Biochemist: The target is a cyclophilin TM1367-like domain-containing protein from Candidatus Hadarchaeia, possibly just one domain of it. The binder is an antibody Fv.

Target: MARKILLKFPDFEAEVELLEKDHPELCEAIRSALPLEAAIDVWKEEIYFEIPVQMKPRKPTTRTTAGDVSYWPDGPALCVFFGRSQPVGPVETFGVIRRGLENFRRLKAGDRVRVIES

Starting Fv: VH: QVQLVQSGAEVRKPGASVTVSCKTSGYTFTSNSMVWVRQAPGQGLEWMGVIEPISDYSYFAQKFKGRVTLTRDTSTSTVFMELSSLRSDDTAIYYCARRAFIKVNGSYRTIFDFWGQGTLVTVSS VL: DIVMTQSPLSLPVTPGEAASISCRSSQSFVYFNGNNYLDWYLQKPGQSPQLLIYLVSNRYTGVPHRFSGSGSGTEFTLKISRVEAEDVGVYYCMQKGPPRTFGQGTKVEIK

The predicted pose of the binder on its target:
């Protein structure tokens, strides 16, 4: 059973399934940094915020799909993709939004997020 | 006191490579990433890339991909920047800078808080 | 492709005079509204850059209170309430959005 984390916004929350089988080291690094609080940034159909996680991606990609939750080492940042936008550089996708993705289009830069284990 | 001390000035011909070192002291070397920025004569600052010393991972500005290599030696707390296939427009002062996390209103953010003294690299025929 | 445009590029000032430097992002889809992505650096003559202001308006340790930053969205300003001789140099804004980008610099000098 895959572990989950929650992205809590003022008006909704999103549930992320961690892809622990394929991304065990990154998922553990993310979990070990929780709880997190941030003000998000918006870039096309992506939100992101800096996180205190510094590690080499093991399975980087430049291709994402809506619902992907990824680590961007250059930030370093947690990113959520919610449309057709693609990352500007390599990311490692470690989670997938299971619930709440439809709400991401209304998010604005500066909106607060809290990230916790569920 | 945090210090970043860079290697001395270099002169190279077009087509050669150069390596600039950045030796750190006053903090735990692997706790922070190191960024590289250059400044051509009479010009502004230009971002080049970043290395994470704990993981040995590097990311580069697209302009420099394929020509810049960043490495580190944890035993000497030193980062190395190699620029290959040098051209005359690579003549610049090259700086290393420490990337540090700070918290503002509960959010993590990064800044470049300490800079090396700069290394002049001159590329001339 | 993001360009950070500073204005003016050259700013001769009389000591004790106020100075104002602007920085603007060229990309509409790179958005700094409410996120405070912008830092300011000063490069004094013959020195490496030094951090002045981070996250739009926060003074770094040891930076005099005559320096202040403000702005939101795509437009940001650095003000020096009373310029002193030690304030000469080139001021750079930097945004951390993808990709990280410096402005061209504003040279402040005593006239």
């Amino acid at each position: 059973m895959a572990r989950k984390i929650l992205l809590k916004f003022p008006d909704f929350e999103a549930e992320v399934e961690l892809l622990e089988k394929d991304h065990p080291e990154l998922c553990e690094a993310i979990r070990s940094a929780l709880p997190l609080e941030a003000a998000i940034d918006v870039w096309k159909e992506e939100i992101y915020f800096e996180i205190p996680v510094q590690m080499k991606p093991r399975k980087p990609t430049t291709r994402t799909t809506a619902g992907d939750v990824s680590y961007w080492p250059d930030g370093p940042a947690l990113c959520v993709f919610f449309g057709r936008s693609q990352p500007v550089g390599p990311v490692e996708t470690f989670g997938v939004i299971r619930r709440g993705l439809e709400n991401f289009r209304r998010l604005k830069a500066g909106d607060r997020v809290r990230v916790i284990e569920s | 006191q945090v210090q970043l001390v860079q290697s001395g000035a270099e002169v190279r011909k077009p087509g050669a490579s150069v390596t600039v070192s950045c030796k750190t002291s006053g903090y735990t070397f692997t706790s922070n990433s190191m960024v590289w920025v250059r400044q051509a004569p009479g010009q502004g600052l230009e971002w080049m890339g970043v290395i994470e010393p704990i993981s040995d991972y590097s990311y580069f500005a697209q302009k420099f991909k394929g020509r810049v290599t960043l490495t580190r030696d944890t035993s000497t707390s030193t980062v190395f920047m190699e620029l290959s296939s040098l051209r005359s427009d690579d003549t610049a002062i090259y700086y290393c800078a420490r990337r540090a996390f700070i918290k503002v209103n509960g959010s993590y953010r990064t800044i470049f808080d300490f800079w090396g003294q700069g290394t002049l690299v001159t590329v001339s025929s | 492709d993001i360009v950070m445009t500073q204005s003016p590029l050259s700013l001769p000032v009389t000591p004790g005079e106020a100075a104002s430097i602007s920085c603007r992002s060229s990309q509409s889809f790179v958005y700094f509204n409410g996120n405070n992505y912008l830092d300011w650096y000063l490069q004094k003559p013959g020195q490496s850059p030094q951090l002045l202001i981070y996250l739009v308006s926060n003074r770094y340790t040891g930076v005099p209170h005559r320096f202040s930053g403000s702005g939101s969205g795509t437009e940001f300003t650095l003000k020096i309430s009373r310029v002193e001789a030690e304030d000469v140099g080139v001021y750079y804004c930097m945004q951390k959005g993808p990709p990280r980008t410096f402005g061209q610099g504003t040279k402040v000098e005593i006239k």

Where is the site?

Structural biologist: It spans strands bearing Asp41, Trp43, Tyr48, Glu50 and Trp72, and loops including Ile51 to Pro57 and Pro73 to Pro76. Antibody residues are marked HC or LC for heavy or light chain, numbered sequentially along each; unmarked residues are the target's. All structures and binding effects here are computed, with nothing measured.

Biochemist: How does HC Arg109Lys affect affinity?

Structural biologist: Predicted affinity increases, making this variant the parent. In CDR-H3, arginine forms a salt bridge with Glu50, whereas lysine only grazes Ala39 and Glu50. LC Tyr31 gains packing on Val88, but the contacts don't clearly explain the improvement.

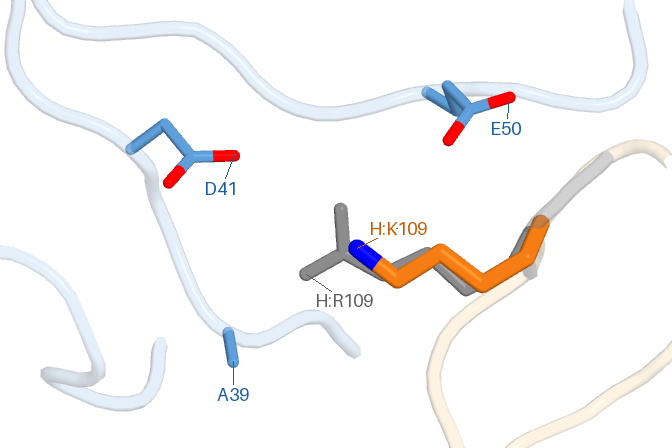
HC Arg109Lys near Ala39, Asp41 and Glu50, with the old side chain gray, the new orange and target residues blue. Each close-up shows one of several predicted models, with close polar atoms joined by dashes; the text counts only contacts that most of the models share.

Biochemist: Suppose we introduce HC Tyr108Val. Is binding predicted to drop?

Structural biologist: Yes, it is. Tyrosine lies against Leu36 and Pro52; valine touches Glu50, Ile51 and Pro52 but misses Leu36. A broad ring probably covers this nonpolar patch better than a short branched side chain.

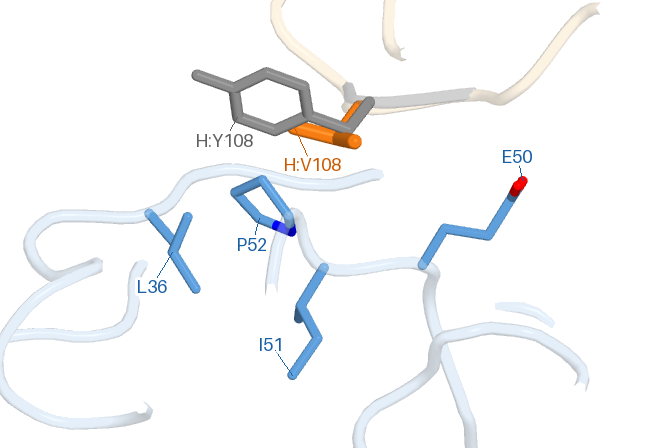
HC Tyr108Val with Leu36, Glu50, Ile51 and Pro52.

Biochemist: Is HC Ser33Gln + HC Arg99Trp stronger, weaker or unchanged?

Structural biologist: Much weaker, by prediction. HC Ser33's backbone hydrogen bond to Gln54 gives way to packing. HC Arg99 hydrogen-bonds to the Asp74 backbone, while tryptophan merely brushes Gln54. HC Tyr57 also leaves Pro73, and LC Arg100 loses its Asp74 salt bridge. Added bulk may disturb this polar area, though either replacement could be responsible.

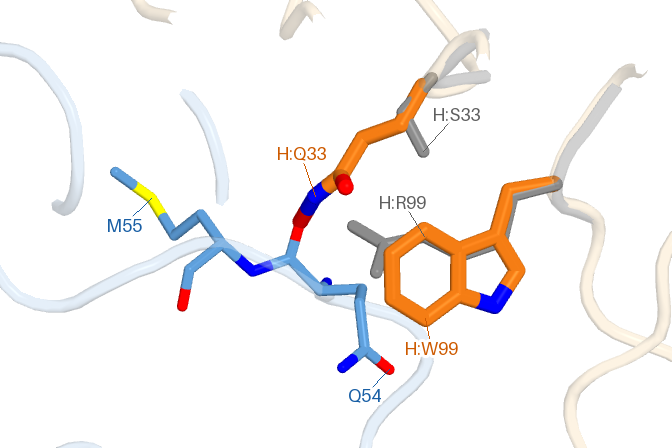
HC Ser33Gln + HC Arg99Trp near Gln54 and Met55, with the old binder laid onto the new pose.

Biochemist: What's the verdict on HC Phe101Met + LC Phe32Lys?

Structural biologist: Unfavorable, with weaker predicted binding. HC Phe101 nestles against Ile51, Pro52, Gln54 and Pro76; methionine keeps only Pro76. LC Phe32 rests on Tyr48, whereas lysine hardly reaches Val42. Both flexible chains seem poor substitutes for flat rings, but their effects can't be separated.

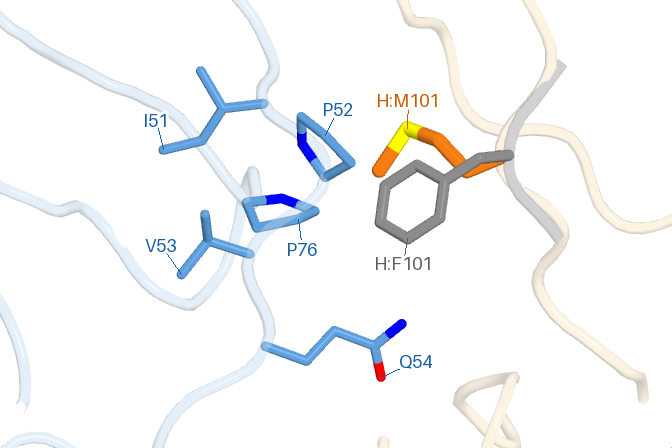
HC Phe101Met with Ile51, Pro52, Gln54 and Pro76.

Biochemist: What does HC Tyr59Asn + LC Tyr37Asp do to affinity?

Structural biologist: Computed affinity decreases. HC Asn59 trades tyrosine's packing on Asp74 for a hydrogen bond, and LC Arg100 loses both its bonds to Asp74. LC Tyr37 only skims Asp41 and Glu50, but aspartate there puts negative charge close to Glu50, so repulsion plausibly contributes.

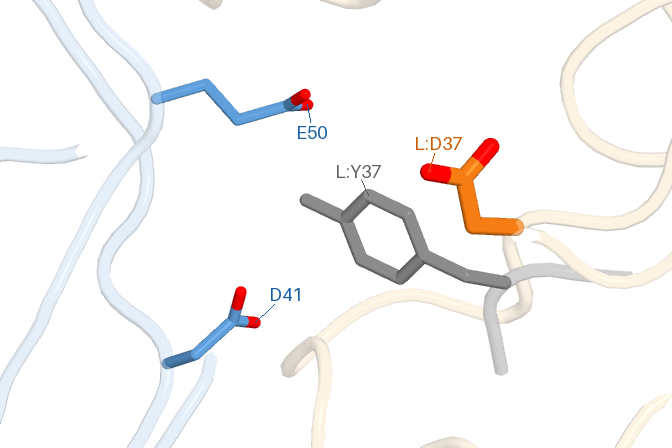
LC Tyr37Asp with Asp41 and Glu50.

Biochemist: With HC Tyr108Trp + LC Phe29His, should we expect binding to fall?

Structural biologist: No, it's predicted to rise, and this becomes the parent. Tryptophan keeps Pro52 but gives up Leu36. LC His29 grazes Trp43, where phenylalanine has no steady contact. HC Ser31 and HC Ser33 lose their backbone hydrogen bonds to Gln54. The larger ring may suit Pro52, but neither replacement can be credited alone.

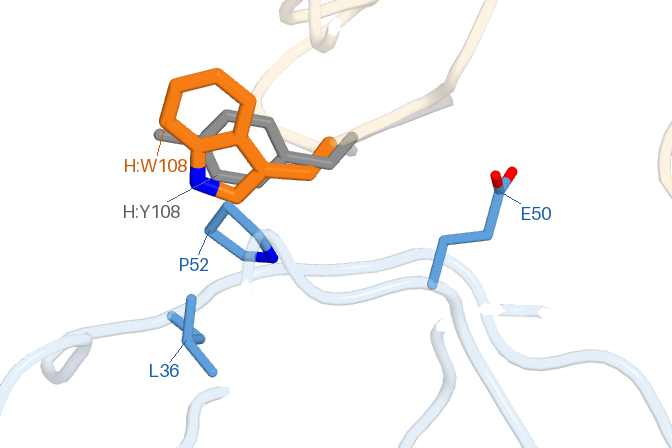
HC Tyr108Trp with Leu36, Glu50 and Pro52.

Biochemist: Where does HC Trp108Tyr + LC Pro98Gly belong: stronger, weaker or no change?

Structural biologist: Far weaker in the model. Tyrosine recovers Leu36, both serine bonds to Gln54 return, and HC Lys109 forms a salt bridge with Glu50. However, LC Pro98 in CDR-L3 packs against Trp72, and glycine loses that contact. Since earlier parents tolerate HC Tyr108, I suspect the loss of proline's rigid ring, though it isn't tested alone.

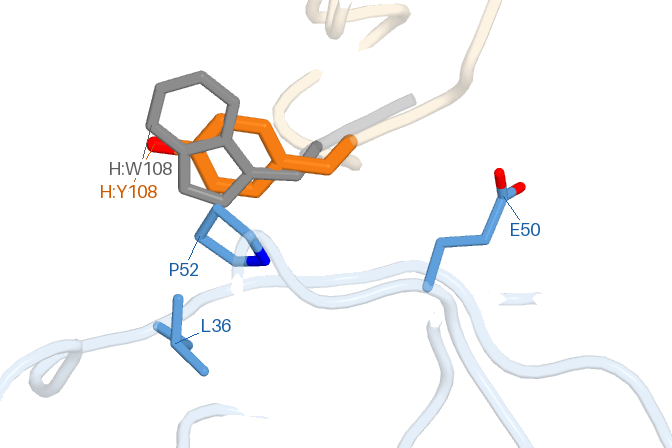
HC Trp108Tyr with Leu36, Glu50 and Pro52.

Biochemist: How do you judge HC Arg99Asn + HC Trp108Met?

Structural biologist: Very unfavorable for predicted binding. In the parent, HC Arg99 lightly touches Gln54, Asp74, Gly75 and Pro76, and HC Trp108 sits on Pro52. The variant can't be placed on the target with confidence, so there are no reliable new contacts to interpret.

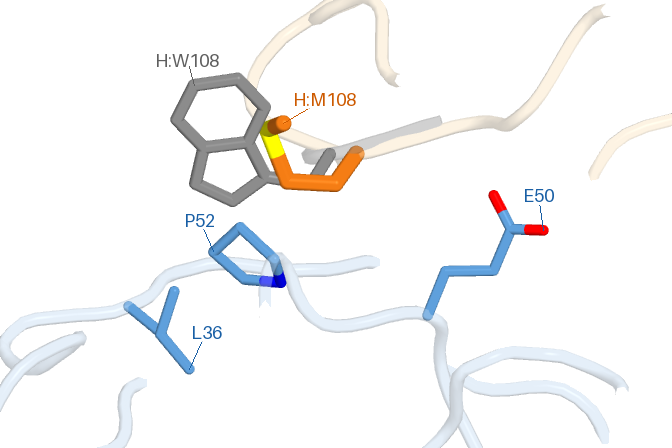
HC Trp108Met with Leu36, Glu50 and Pro52.

Biochemist: What effect does HC Glu52Asp + LC Gly34Gln have?

Structural biologist: Predicted affinity decreases sharply. Either acid at HC 52 packs on Gln54, and HC Ser33 gains a hydrogen bond there. At LC 34, a faint contact with Asp41 becomes one with Val42. These small shifts don't account for so large a loss.

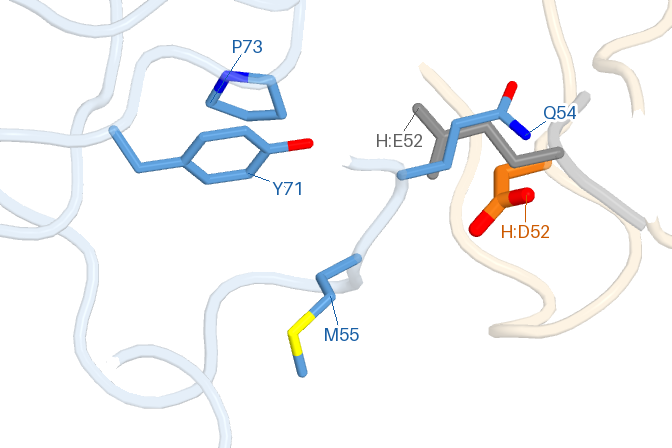
HC Glu52Asp with Gln54, Met55, Tyr71 and Pro73.

Biochemist: Take HC Gly106Asn + HC Trp108Met. Does predicted binding drop?

Structural biologist: Yes, steeply. Glycine barely meets Glu37 and Arg112; asparagine hydrogen-bonds to Glu37, and methionine retains Pro52. Yet HC Ser107 loses its hydrogen bond to Arg112, and LC Asn35 its backbone bond to Asp41. Both variants containing HC Met108 fare badly, hinting that a ring matters there, though each has a second replacement.

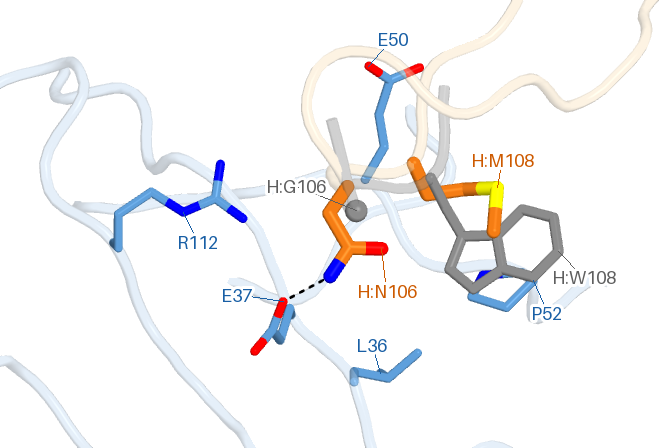
HC Gly106Asn + HC Trp108Met with Leu36, Glu37, Pro52 and Arg112.

Biochemist: How would you class HC Ser33Ala + HC Phe112Ile?

Structural biologist: As a stronger predicted binder, and the new parent. Alanine, like serine, just brushes Gln54, and neither residue at HC 112 steadily touches the target. Elsewhere, hydrogen bonds form from HC Arg99 and the HC Ser31 backbone to Gln54, and from HC Tyr57 to Asp74. The benefit may be indirect, through how the loops settle.

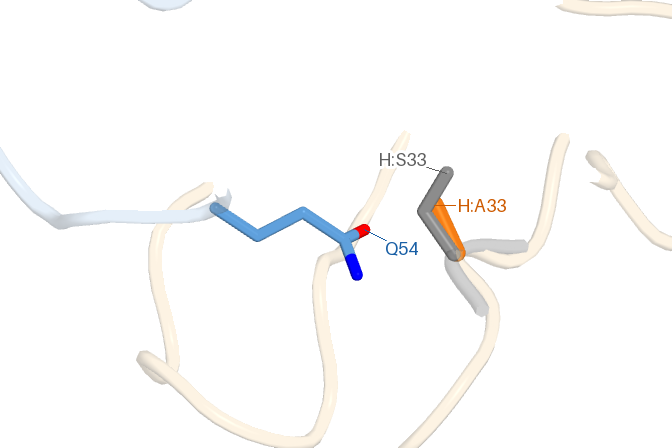
HC Ser33Ala beside Gln54.

Biochemist: What's your call on HC Ser55Arg + LC Tyr37Ser?

Structural biologist: Strongly unfavorable, the model says. HC Ser55 fits against Met55 and Lys56; arginine loses Met55 and brings positive charge near Arg58. LC Tyr37 now packs on and hydrogen-bonds to Asp41, contacts that serine loses. HC Tyr57 and HC Tyr59 also forfeit hydrogen bonds to Asp74. Repulsion and lost contacts could both contribute.

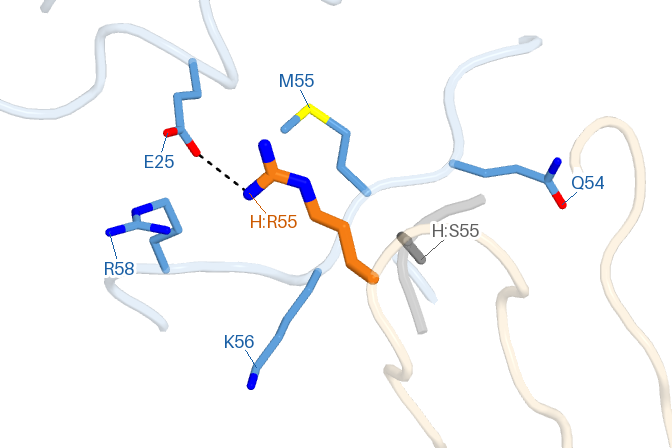
HC Ser55Arg with Met55, Lys56 and Arg58.

Biochemist: Does LC Tyr31Ile + LC Arg100Tyr alter affinity?

Structural biologist: There's no discernible predicted effect, so the parent stays. Isoleucine keeps tyrosine's packing on Trp43, Tyr48, Trp72 and Val88, but loses Glu46, hydrogen bond included. LC Tyr100 drops arginine's bond to the Asp74 backbone. New contacts may compensate: LC Lys96 bonds to the Gly75 backbone and LC Pro98 meets Asp74.

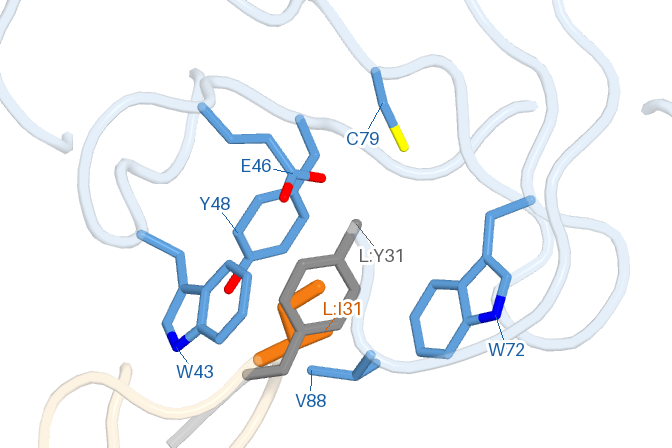
LC Tyr31Ile with Trp43, Glu46, Tyr48, Trp72 and Val88.

Biochemist: Would HC Ile54Val lower binding?

Structural biologist: No, it's predicted to stay about level, and isoleucine is kept. Both side chains lean on Gln54 from CDR-H2, so the extra carbon seems to add little.

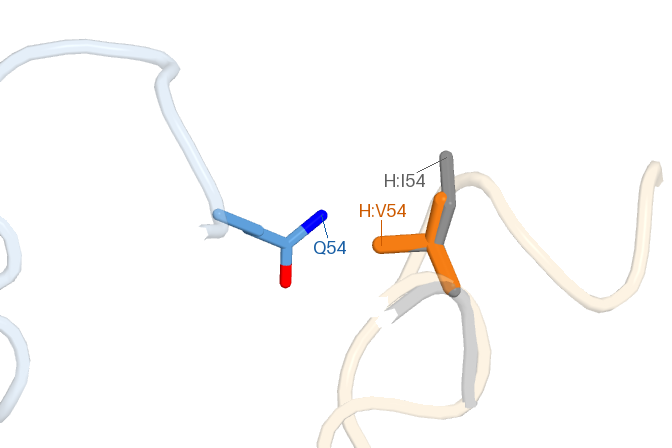
HC Ile54Val beside Gln54.

Biochemist: Stronger, weaker or the same for HC Tyr57Val + HC Tyr59Leu?

Structural biologist: Predicted to be much weaker. HC Tyr57 spans Lys56, Pro57 and Pro73 and hydrogen-bonds to Asp74; valine retains only Lys56. HC Leu59 packs on Pro73 and Asp74 but lacks tyrosine's bond to the Asp74 backbone. Tyrosine offers a ring and a hydroxyl together, which probably suits this partly polar surface.

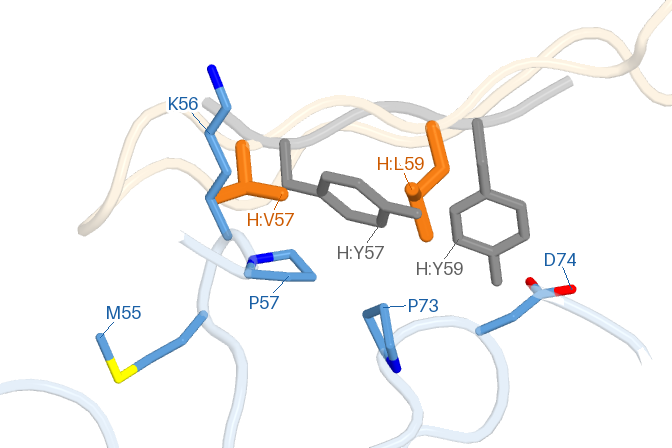
HC Tyr57Val + HC Tyr59Leu with Lys56, Pro57, Pro73 and Asp74.

Biochemist: And the verdict on HC Arg99Tyr?

Structural biologist: Unfavorable: modelled binding weakens. Arginine hydrogen-bonds to Gln54, while tyrosine makes no lasting contact. HC Ser31 also loses Gln54, and LC Tyr37 shifts from Asp41 to Glu50. Arginine's long, flexible reach seems useful, consistent with the variants carrying tryptophan or asparagine here.

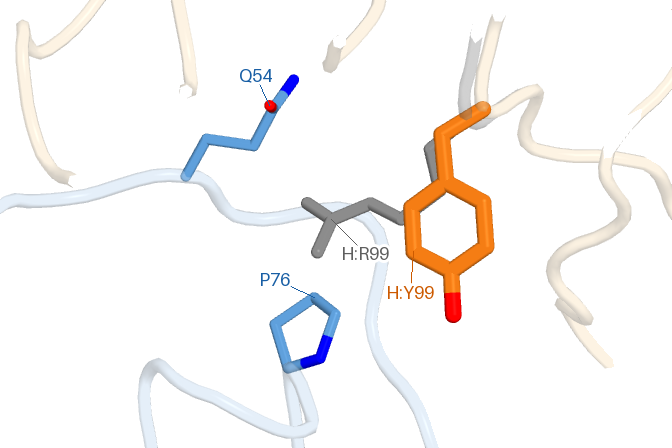
HC Arg99Tyr with Gln54 and Pro76.

Biochemist: Which design is best overall?

Structural biologist: The parent carrying HC Ser33Ala + HC Tyr108Trp + HC Arg109Lys + HC Phe112Ile + LC Phe29His. It is predicted to bind far better than the start, with a confidently modelled interface.

Final Fv: VH: QVQLVQSGAEVRKPGASVTVSCKTSGYTFTSNAMVWVRQAPGQGLEWMGVIEPISDYSYFAQKFKGRVTLTRDTSTSTVFMELSSLRSDDTAIYYCARRAFIKVNGSWKTIIDFWGQGTLVTVSS VL: DIVMTQSPLSLPVTPGEAASISCRSSQSHVYFNGNNYLDWYLQKPGQSPQLLIYLVSNRYTGVPHRFSGSGSGTEFTLKISRVEAEDVGVYYCMQKGPPRTFGQGTKVEIK

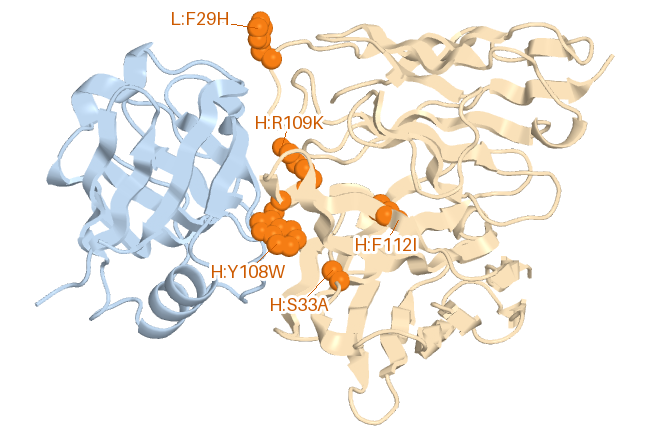
The final complex, with the target pale blue, the binder pale orange and side chains differing from the start as orange spheres.

Biochemist: So what does this target want?

Structural biologist: The predictions favor rings against its prolines and aromatics: HC Trp108 on Pro52, HC Phe101 on Pro52 and Pro76, LC Phe32 on Tyr48, and LC Pro98 on Trp72. LC 31 covers Trp43, Tyr48, Trp72 and Val88, where isoleucine may serve as well as tyrosine.

They also favor polar partners: HC Arg99 for Gln54, HC Tyr57 and HC Tyr59 for Asp74, and LC Tyr37 for Asp41. HC Ser107 bonds to Ala39 and Arg112, and HC Thr110 and LC Lys96 engage Glu50, though these three are never varied. Lysine is preferred to arginine at HC 109, and small residues appear to suit HC 33 and HC 55.

The models argue against shrinking those rings, replacing HC Arg99, or placing negative charge near Glu50 or positive charge near Arg58. Much of that rests on paired replacements, so it is firmest for keeping HC Arg99 and an aromatic ring at HC 108.